Client: The target is the DUF370 domain-containing protein from a Clostridiaceae bacterium, and the binder is a nanobody.
Target sequence: MAMYVNIGADIVMSAKNIIGVFDLDLLSAESVQPTNLKLLKMYEDSGFLHIIGDKIPRMAVLTLTGVWLSPLSPETLRQRLEKS
Starting nanobody sequence: QVQLQESGGGLVQPGGSLRLSCAASGRTSFSLFAGWFRQAPGKGREFVASIIWNNGRTDYTDSVKGRFTISRDNAKNTMYLQMNNLKPEDTATYYCARTLLTGNPRDEDEYDHWGQGTQVTVSS

Structure prediction before any mutation:
Amino acid sequence: MAMYVNIGADIVMSAKNIIGVFDLDLLSAESVQPTNLKLLKMYEDSGFLHIIGDKIPRMAVLTLTGVWLSPLSPETLRQRLEKS
Amino acid sequence: QVQLQESGGGLVQPGGSLRLSCAASGRTSFSLFAGWFRQAPGKGREFVASIIWNNGRTDYTDSVKGRFTISRDNAKNTMYLQMNNLKPEDTATYYCARTLLTGNPRDEDEYDHWGQGTQVTVSS
Repeated sequence: MAMYVNIGADIVMSAKNIIGVFDLDLLSAESVQPTNLKLLKMYEDSGFLHIIGDKIPRMAVLTLTGVWLSPLSPETLRQRLEKS
Repeated sequence: QVQLQESGGGLVQPGGSLRLSCAASGRTSFSLFAGWFRQAPGKGREFVASIIWNNGRTDYTDSVKGRFTISRDNAKNTMYLQMNNLKPEDTATYYCARTLLTGNPRDEDEYDHWGQGTQVTVSS
């Protein structure tokens, strides 16, 4: 499926580049659920974490080019992907 | 840039209460982790409390559990520290701090943005 999707603030990418989505509203305290937070921190430290827009991010989109923090919700992204 | 402004400090008797506020201005929407630290004269800065902005989950150092409550108001972009049953050992300069992400919210070196501090003095 060769589809392009807006992941927030006019950032458009091929849907094939999306590996996964993390819901940032479901973040837990660090020591009990460390894996997703450690992964996001690793991308930030290596320079591959990108922040979209100026609103509180609600999702992290894992892609082939890094992680994108977006104010869109995972549900909004899912709906956009389904309408292609 | 994020700018943080603490307020609400002062002089209070043992057993008293104070509510500290930390108002943020600028691009604070990127700061998922927020916390309070304190520094007594001649000592290092120590962790007091933290909150995850998105879900409100909190953490406290042992010496303040049950007495201090951290909270936030997303609409006002402001974090609070309600301090009850204050003791002389709580005397310190209190700092608020925020950062995008951290694996260790208790570590002051993980925070990118800091306020100027507000003095809390507890004396009889």

Consultant: Every structure and every outcome discussed here is computed, not measured, so laboratory binding could turn out differently.

Client: Counting residues sequentially along each chain, the first candidate puts arginine in place of Ser29, in the nanobody's first binding loop (CDR1). What does that do?

Consultant: Predicted affinity is essentially unchanged, so the parent stays as it is. Ser29 rests against the target's Asp54, while the arginine only grazes it. An arginine near an aspartate could in principle gain from opposite charge, but the model shows no firm contact of that kind, which may be why nothing is gained.

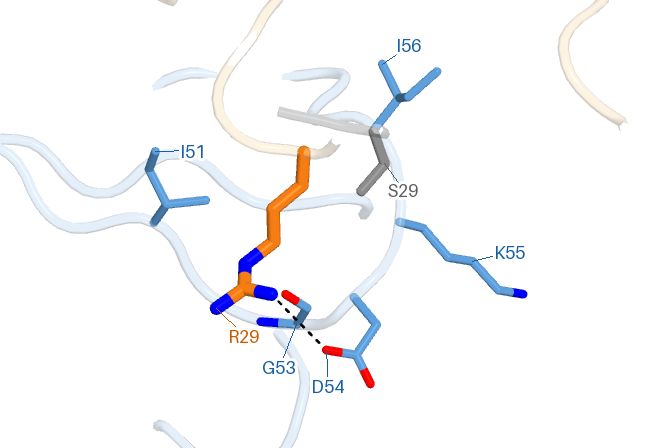
Close-up of arginine in place of Ser29, with the old side chain gray, the new one orange and the target's residues, including Gly53, Asp54 and Lys55, blue. Here and below, any dashes link polar atoms that lie close in one sampled model; only those that persist from model to model count as bonds in the text.

Client: The next candidate carries two mutations: tyrosine in place of Arg27 in CDR1, and glutamate in place of Asp59 in the second loop, CDR2.

Consultant: There is no real change in predicted affinity, and the parent is kept. Arg27 only brushes the target's Gly53, and the tyrosine finds no lasting contact. Glu59 does reach the target's Ala29, which Asp59 does not. Glutamate keeps the negative charge and adds length, yet the extra contact brings no visible benefit to the pair.

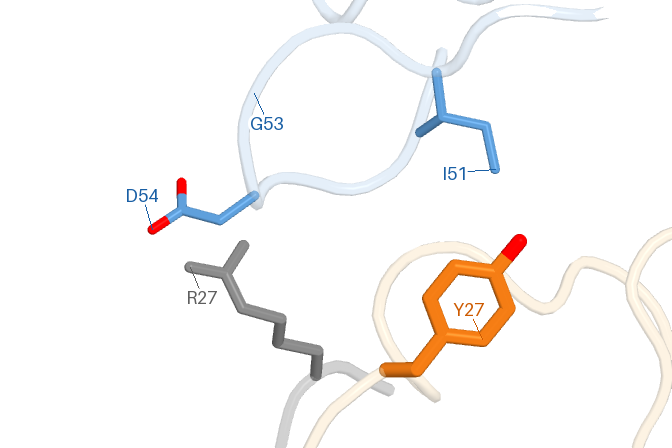
Close-up of tyrosine in place of Arg27, near the target's Ile51, Gly53 and Asp54.

Client: What about arginine in place of Ile52, in CDR2?

Consultant: Predicted affinity decreases, and the parent carries on unaltered. Ile52 lies against the target's Ser28, whereas the model gives no reliable placement for the arginine. A likely reason is that a compact, greasy side chain is exchanged for a long, charged one at a spot where the nanobody sits close to the target.

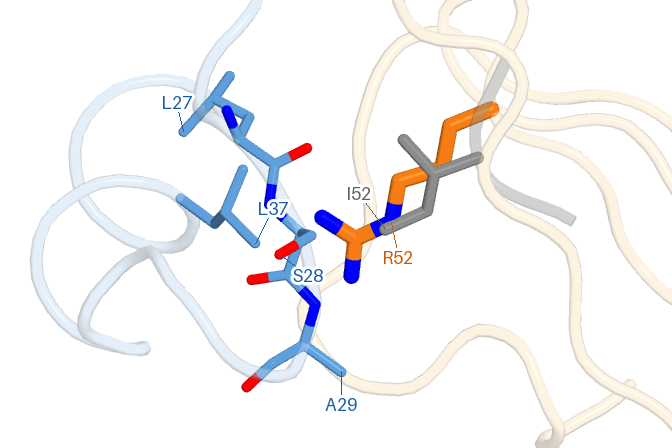
Close-up of arginine in place of Ile52, with the target's Leu27, Ser28, Ala29 and Leu37.

Client: Now the third loop, CDR3: valine in place of Thr102.

Consultant: This one leaves predicted affinity about where it was, so the parent remains. Threonine and valine are close in size, and both just skim the target's Leu37. A few neighboring nanobody residues gain contacts: Ile52 with the target's Leu27, Asn55 with Asp25 and Leu101 with Leu49. None of this shifts the overall prediction. Losing the threonine's polar group appears to cost little here.

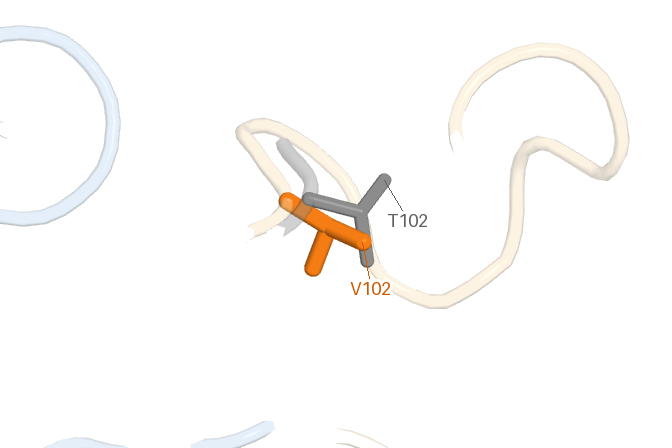
Close-up of valine in place of Thr102, where no target residue is close enough to be drawn.

Client: And asparagine in place of Thr28, back in CDR1?

Consultant: Predicted affinity holds steady, and the parent is retained. Neither the threonine nor the asparagine makes a lasting contact with the target. One polar side chain replaces another away from the contact surface, so a neutral result is unsurprising.

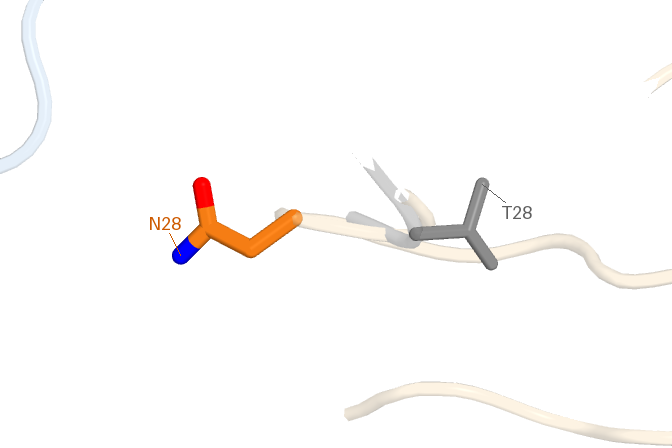
Close-up of asparagine in place of Thr28, with the old binder laid onto the new pose and no target residue close enough to be drawn.

Client: The next candidate has two mutations in CDR2: phenylalanine in place of Asn54 and asparagine in place of Asp59.

Consultant: It lowers predicted affinity, so the parent is not replaced. Asn54 is busy in the parent: it lies against the target's Leu24, and its side chain hydrogen-bonds to Asp25 and to the backbone of Pro57. Phenylalanine cannot make such side-chain hydrogen bonds, which probably hurts. Asp59 has no steady contact to lose. Still, the two mutations arrive together and neither new side chain is placed reliably, so the loss cannot be pinned on one of them.

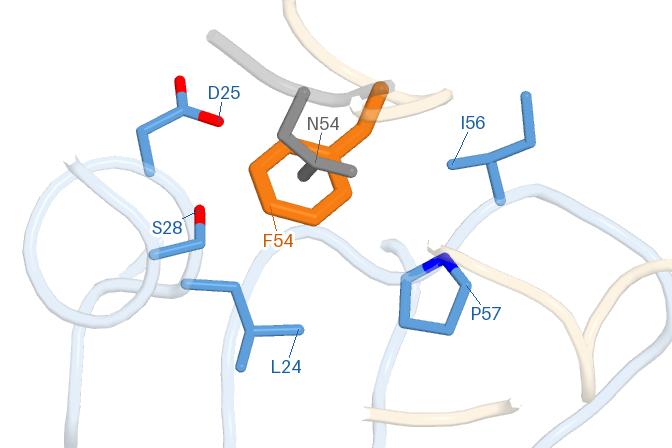
Close-up of phenylalanine in place of Asn54, with the target's Leu24, Asp25, Ser28, Ile56 and Pro57.

Client: Back to position 102 in CDR3, this time with phenylalanine in place of Thr102.

Consultant: A decrease in predicted affinity, and the parent stands. Thr102 only skims the target's Leu37, and the model does not settle on a dependable position for the phenylalanine. Its bulk may be hard to accommodate, given that the similarly sized valine is tolerated, but the contacts do not prove it.

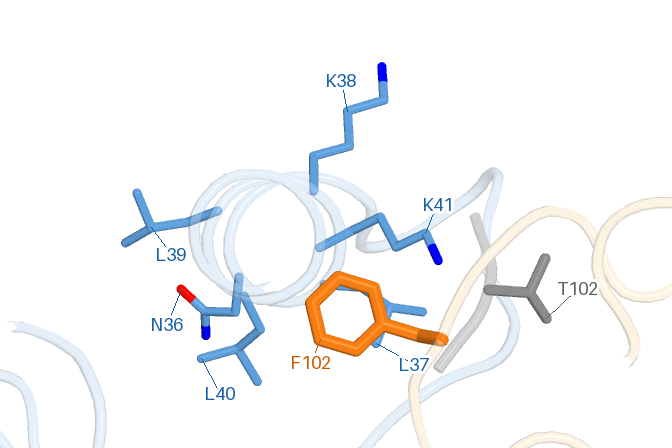
Close-up of phenylalanine in place of Thr102, laid onto the earlier design's pose, with target residues including Leu37, Lys38 and Leu40.

Client: How does arginine in place of Asn55, in CDR2, fare?

Consultant: Predicted affinity goes down, leaving the parent in place. The Asn55 side chain hydrogen-bonds to the backbone of the target's Leu27. Arginine can also form hydrogen bonds, but it is much larger and charged, and the model shows no trustworthy arrangement for it. The likely problem is that it cannot stand in for the small asparagine.

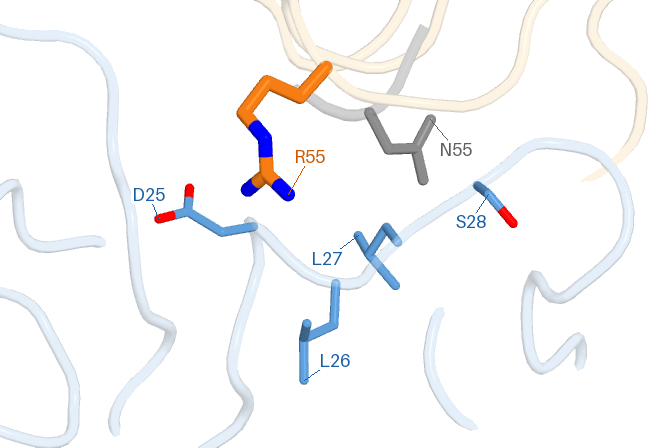
Close-up of arginine in place of Asn55, with the target's Asp25, Leu26, Leu27 and Ser28.

Client: Another pair: glutamine in place of Asp59 in CDR2, and serine in place of Asp112 in CDR3.

Consultant: Predicted affinity increases, and this candidate becomes the new parent. The direct contacts are modest: Gln59 just reaches the target's Ala29, and neither Asp112 nor Ser112 touches the target steadily. Elsewhere, the nanobody's Phe30 gains contact with the target's Lys55, Leu32 with Ile56, and Ile52 with Leu27. Both mutations remove a negative charge, and the target's Glu30 lies near position 59, so less repulsion is one possible reason. The pair does not reveal which mutation matters more.

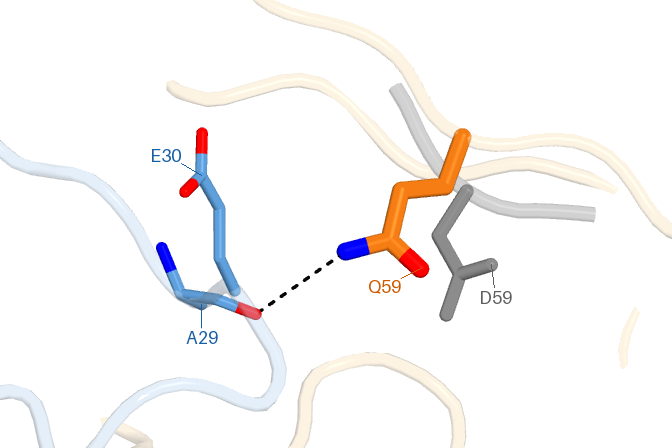
Close-up of glutamine in place of Asp59, with the target's Ala29 and Glu30.

Client: With that parent, what happens when asparagine goes in place of Thr102?

Consultant: Predicted affinity decreases, so the parent with Gln59 and Ser112 continues. Thr102 lightly touches the target's Ala29 and Leu37, and the asparagine has no dependable placement. Asparagine is not especially bulky, so size alone does not account for this result. The contacts leave the cause open.

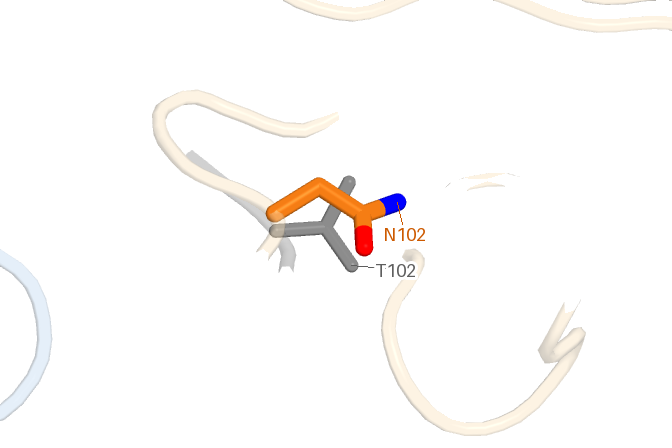
Close-up of asparagine in place of Thr102, where no target residue is close enough to be drawn.

Client: Two mutations in CDR1 next: proline in place of Arg27 and phenylalanine in place of Leu32.

Consultant: Predicted affinity drops sharply, and the parent is unchanged. Leu32 nestles against the target's Leu24, Leu27 and Ile56, while Arg27 merely brushes Ile51. Phenylalanine is also greasy, but it is larger and may not fit where leucine does. Proline could disturb the loop by stiffening it. Neither new residue is reliably placed, and the two effects cannot be separated.

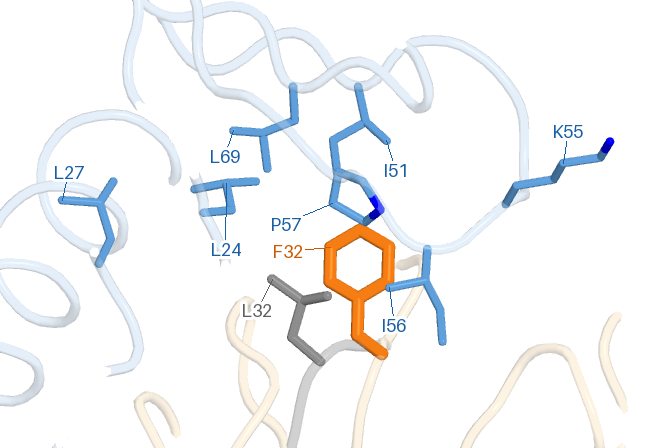
Close-up of phenylalanine in place of Leu32, with target residues including Leu24, Leu27, Ile56 and Pro57.

Client: What does valine do in place of Phe30, also in CDR1?

Consultant: It raises predicted affinity, and the candidate becomes the parent. Phe30 rests against the target's Asp54 and Lys55; the smaller Val30 keeps both and adds Ile51. The nanobody's Arg27 also gains a hydrogen bond to the backbone of Gly53. There are costs: the nanobody's Phe33 loses contact with the target's Leu27 and Leu37, and Leu100 loses Glu44. On balance, a compact greasy side chain seems to suit this spot better than a large aromatic one.

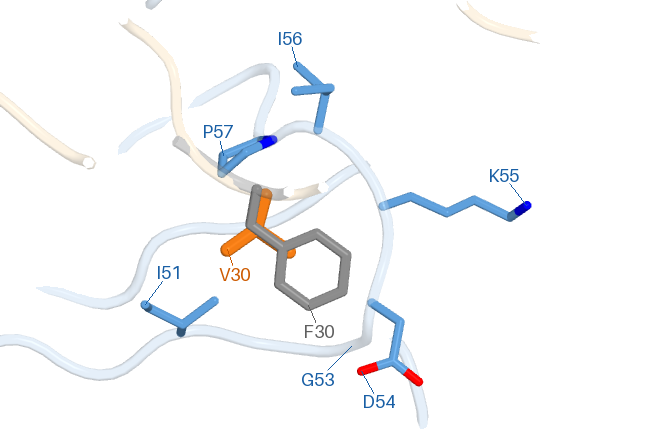
Close-up of valine in place of Phe30, with target residues including Ile51, Gly53, Asp54 and Lys55.

Client: Then a double candidate: arginine in place of Ser31 in CDR1 and glutamate in place of Asn55 in CDR2.

Consultant: A large decrease in predicted affinity; the parent with Val30 is kept. In that parent, the Asn55 side chain hydrogen-bonds to the backbone of the target's Asp25 and Leu27. Glutamate brings a negative charge close to Asp25, which plausibly causes repulsion. Ser31 only grazes Ile56, but arginine there is a big change too. With both new side chains poorly defined in the model, the blame stays shared.

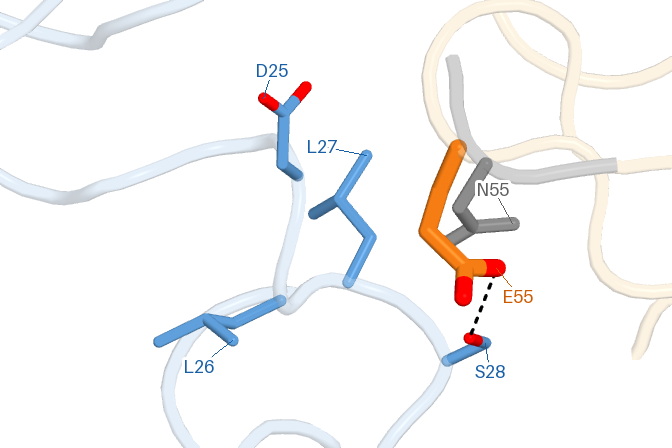
Close-up of glutamate in place of Asn55, with the target's Asp25, Leu26, Leu27 and Ser28.

Client: Another double: asparagine in place of Leu32 in CDR1 and isoleucine in place of Gly103 in CDR3.

Consultant: Predicted affinity falls, and the parent survives. Leu32 lies against the target's Pro57; Asn32 lies against Ile56 instead. Ile103 gains contact with Lys38, where Gly103 only skims Ala29 and Leu37. Meanwhile Val30 loses Ile51, Ile52 loses Leu27, and Asn55 loses its hydrogen bond to the backbone of Leu27. Putting a polar side chain among greasy target residues may be part of the trouble, but this candidate alone cannot separate position 32 from position 103.

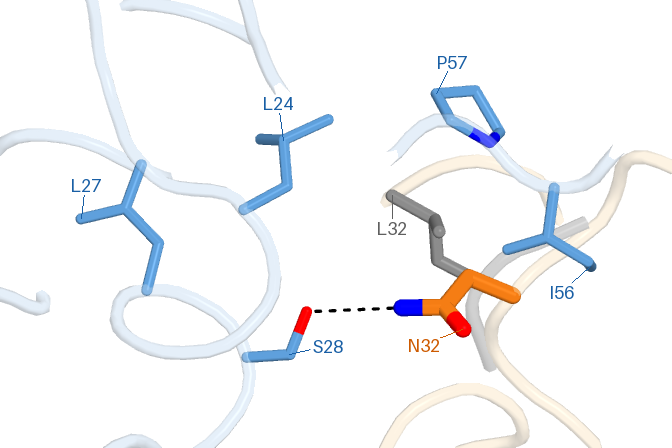
Close-up of asparagine in place of Leu32, with the target's Leu24, Leu27, Ser28, Ile56 and Pro57.

Client: What if Gly103 is changed alone, with leucine in its place?

Consultant: Predicted affinity increases, giving a new parent. Glycine has no side chain to offer, whereas Leu103 settles against the target's Leu37 and Lys38. Nearby, the nanobody's Phe33 makes contact with Leu37 and Leu101 with Glu44. The added greasy surface beside Leu37 is the probable source of the gain.

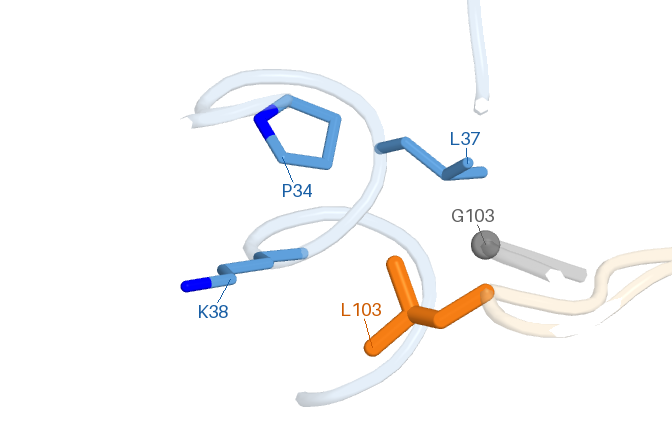
Close-up of leucine in place of Gly103, with the target's Pro34, Leu37 and Lys38.

Client: Position 55 in CDR2 again: tryptophan in place of Asn55.

Consultant: The prediction is a decrease in affinity, so the parent with Leu103 holds. Asn55 touches the target's Asp25 and hydrogen-bonds to the backbone of Asp25 and Leu27. Trp55 gives up those interactions and leans on Leu26 instead. Arg27 and Arg57 pick up contacts with Ile51 and Ala29, but Ile52 loses Leu27 and Pro105 loses Ala29. The large aromatic ring apparently does not repay the lost hydrogen bonds.

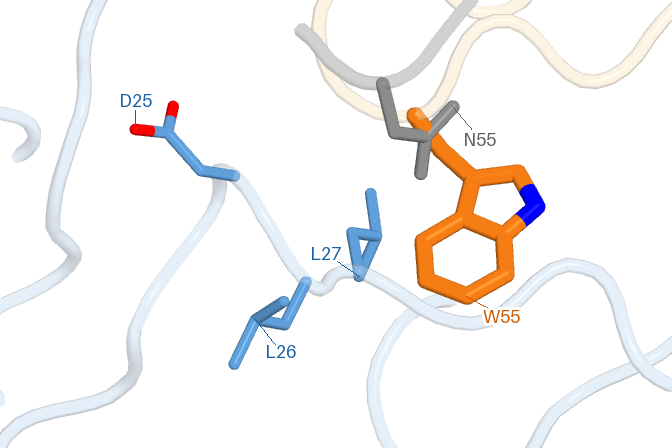
Close-up of tryptophan in place of Asn55, with the target's Asp25, Leu26 and Leu27.

Client: And alanine in place of Arg57, also in CDR2?

Consultant: Predicted affinity is much the same, and the parent is again retained. Arg57 only skims the target's Leu26, Leu27 and Ser28, and alanine makes no steady contact. Removing a long, charged side chain costs little here, probably because it was contributing little.

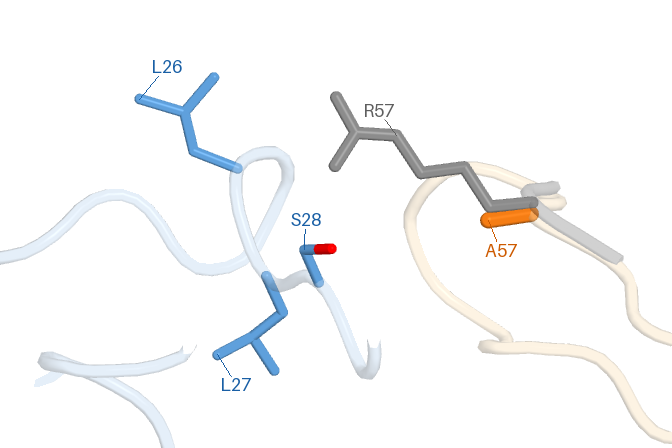
Close-up of alanine in place of Arg57, with the target's Leu26, Leu27 and Ser28.

Client: Which design stands as the overall best?

Consultant: It is the parent carrying Val30, Gln59, Leu103 and Ser112, and its predicted affinity is far higher than that of the starting nanobody.
Final nanobody sequence: QVQLQESGGGLVQPGGSLRLSCAASGRTSVSLFAGWFRQAPGKGREFVASIIWNNGRTQYTDSVKGRFTISRDNAKNTMYLQMNNLKPEDTATYYCARTLLTLNPRDEDEYSHWGQGTQVTVSS

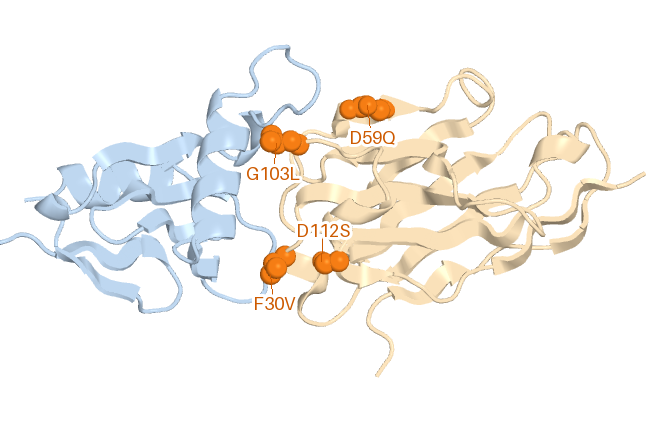
The whole final complex, with the target pale blue, the binder pale orange and the side chains that differ from the start shown as orange spheres.

Client: So what does this target want from a binder?

Consultant: The predictions favor greasy side chains of the right size, joined by a few well-placed polar ones. In CDR1, compact Val30 suits the target's Ile51 and Asp54 better than phenylalanine does. Leu32 lies against Ile56 and Pro57; both candidates that change it do worse, though each carries a second mutation. Phe33 meets Leu37 and is never varied.

In CDR2, Ile52 sits against Leu27 and Ser28, and arginine there is unfavorable. Trp53 covers Ile56 but is untested by mutation. Asn54 and Asn55 supply side-chain hydrogen bonds around Asp25, Leu27 and Pro57. Keeping Asn55 is the better-supported advice: arginine and tryptophan each lower predicted affinity on their own, and glutamate does so alongside another mutation. The case for Asn54 rests on one double candidate.

In CDR3, Leu100 and Leu101 cover a greasy patch that includes Leu40, Ile51 and Leu69, though neither is varied. Leu103 extends that cover to Leu37 and Lys38. Position 102 accepts valine in place of threonine, but phenylalanine and asparagine are both disfavored.

Removing the acidic side chains at 59 and 112 together looks helpful, with the credit undivided. Positions 28, 29 and 57 tolerate the single changes tried, so they offer room for adjustment rather than clear gains. The main things to avoid are a charged side chain at 52, replacements for Asn55, and the assumption that a bigger side chain means a better contact.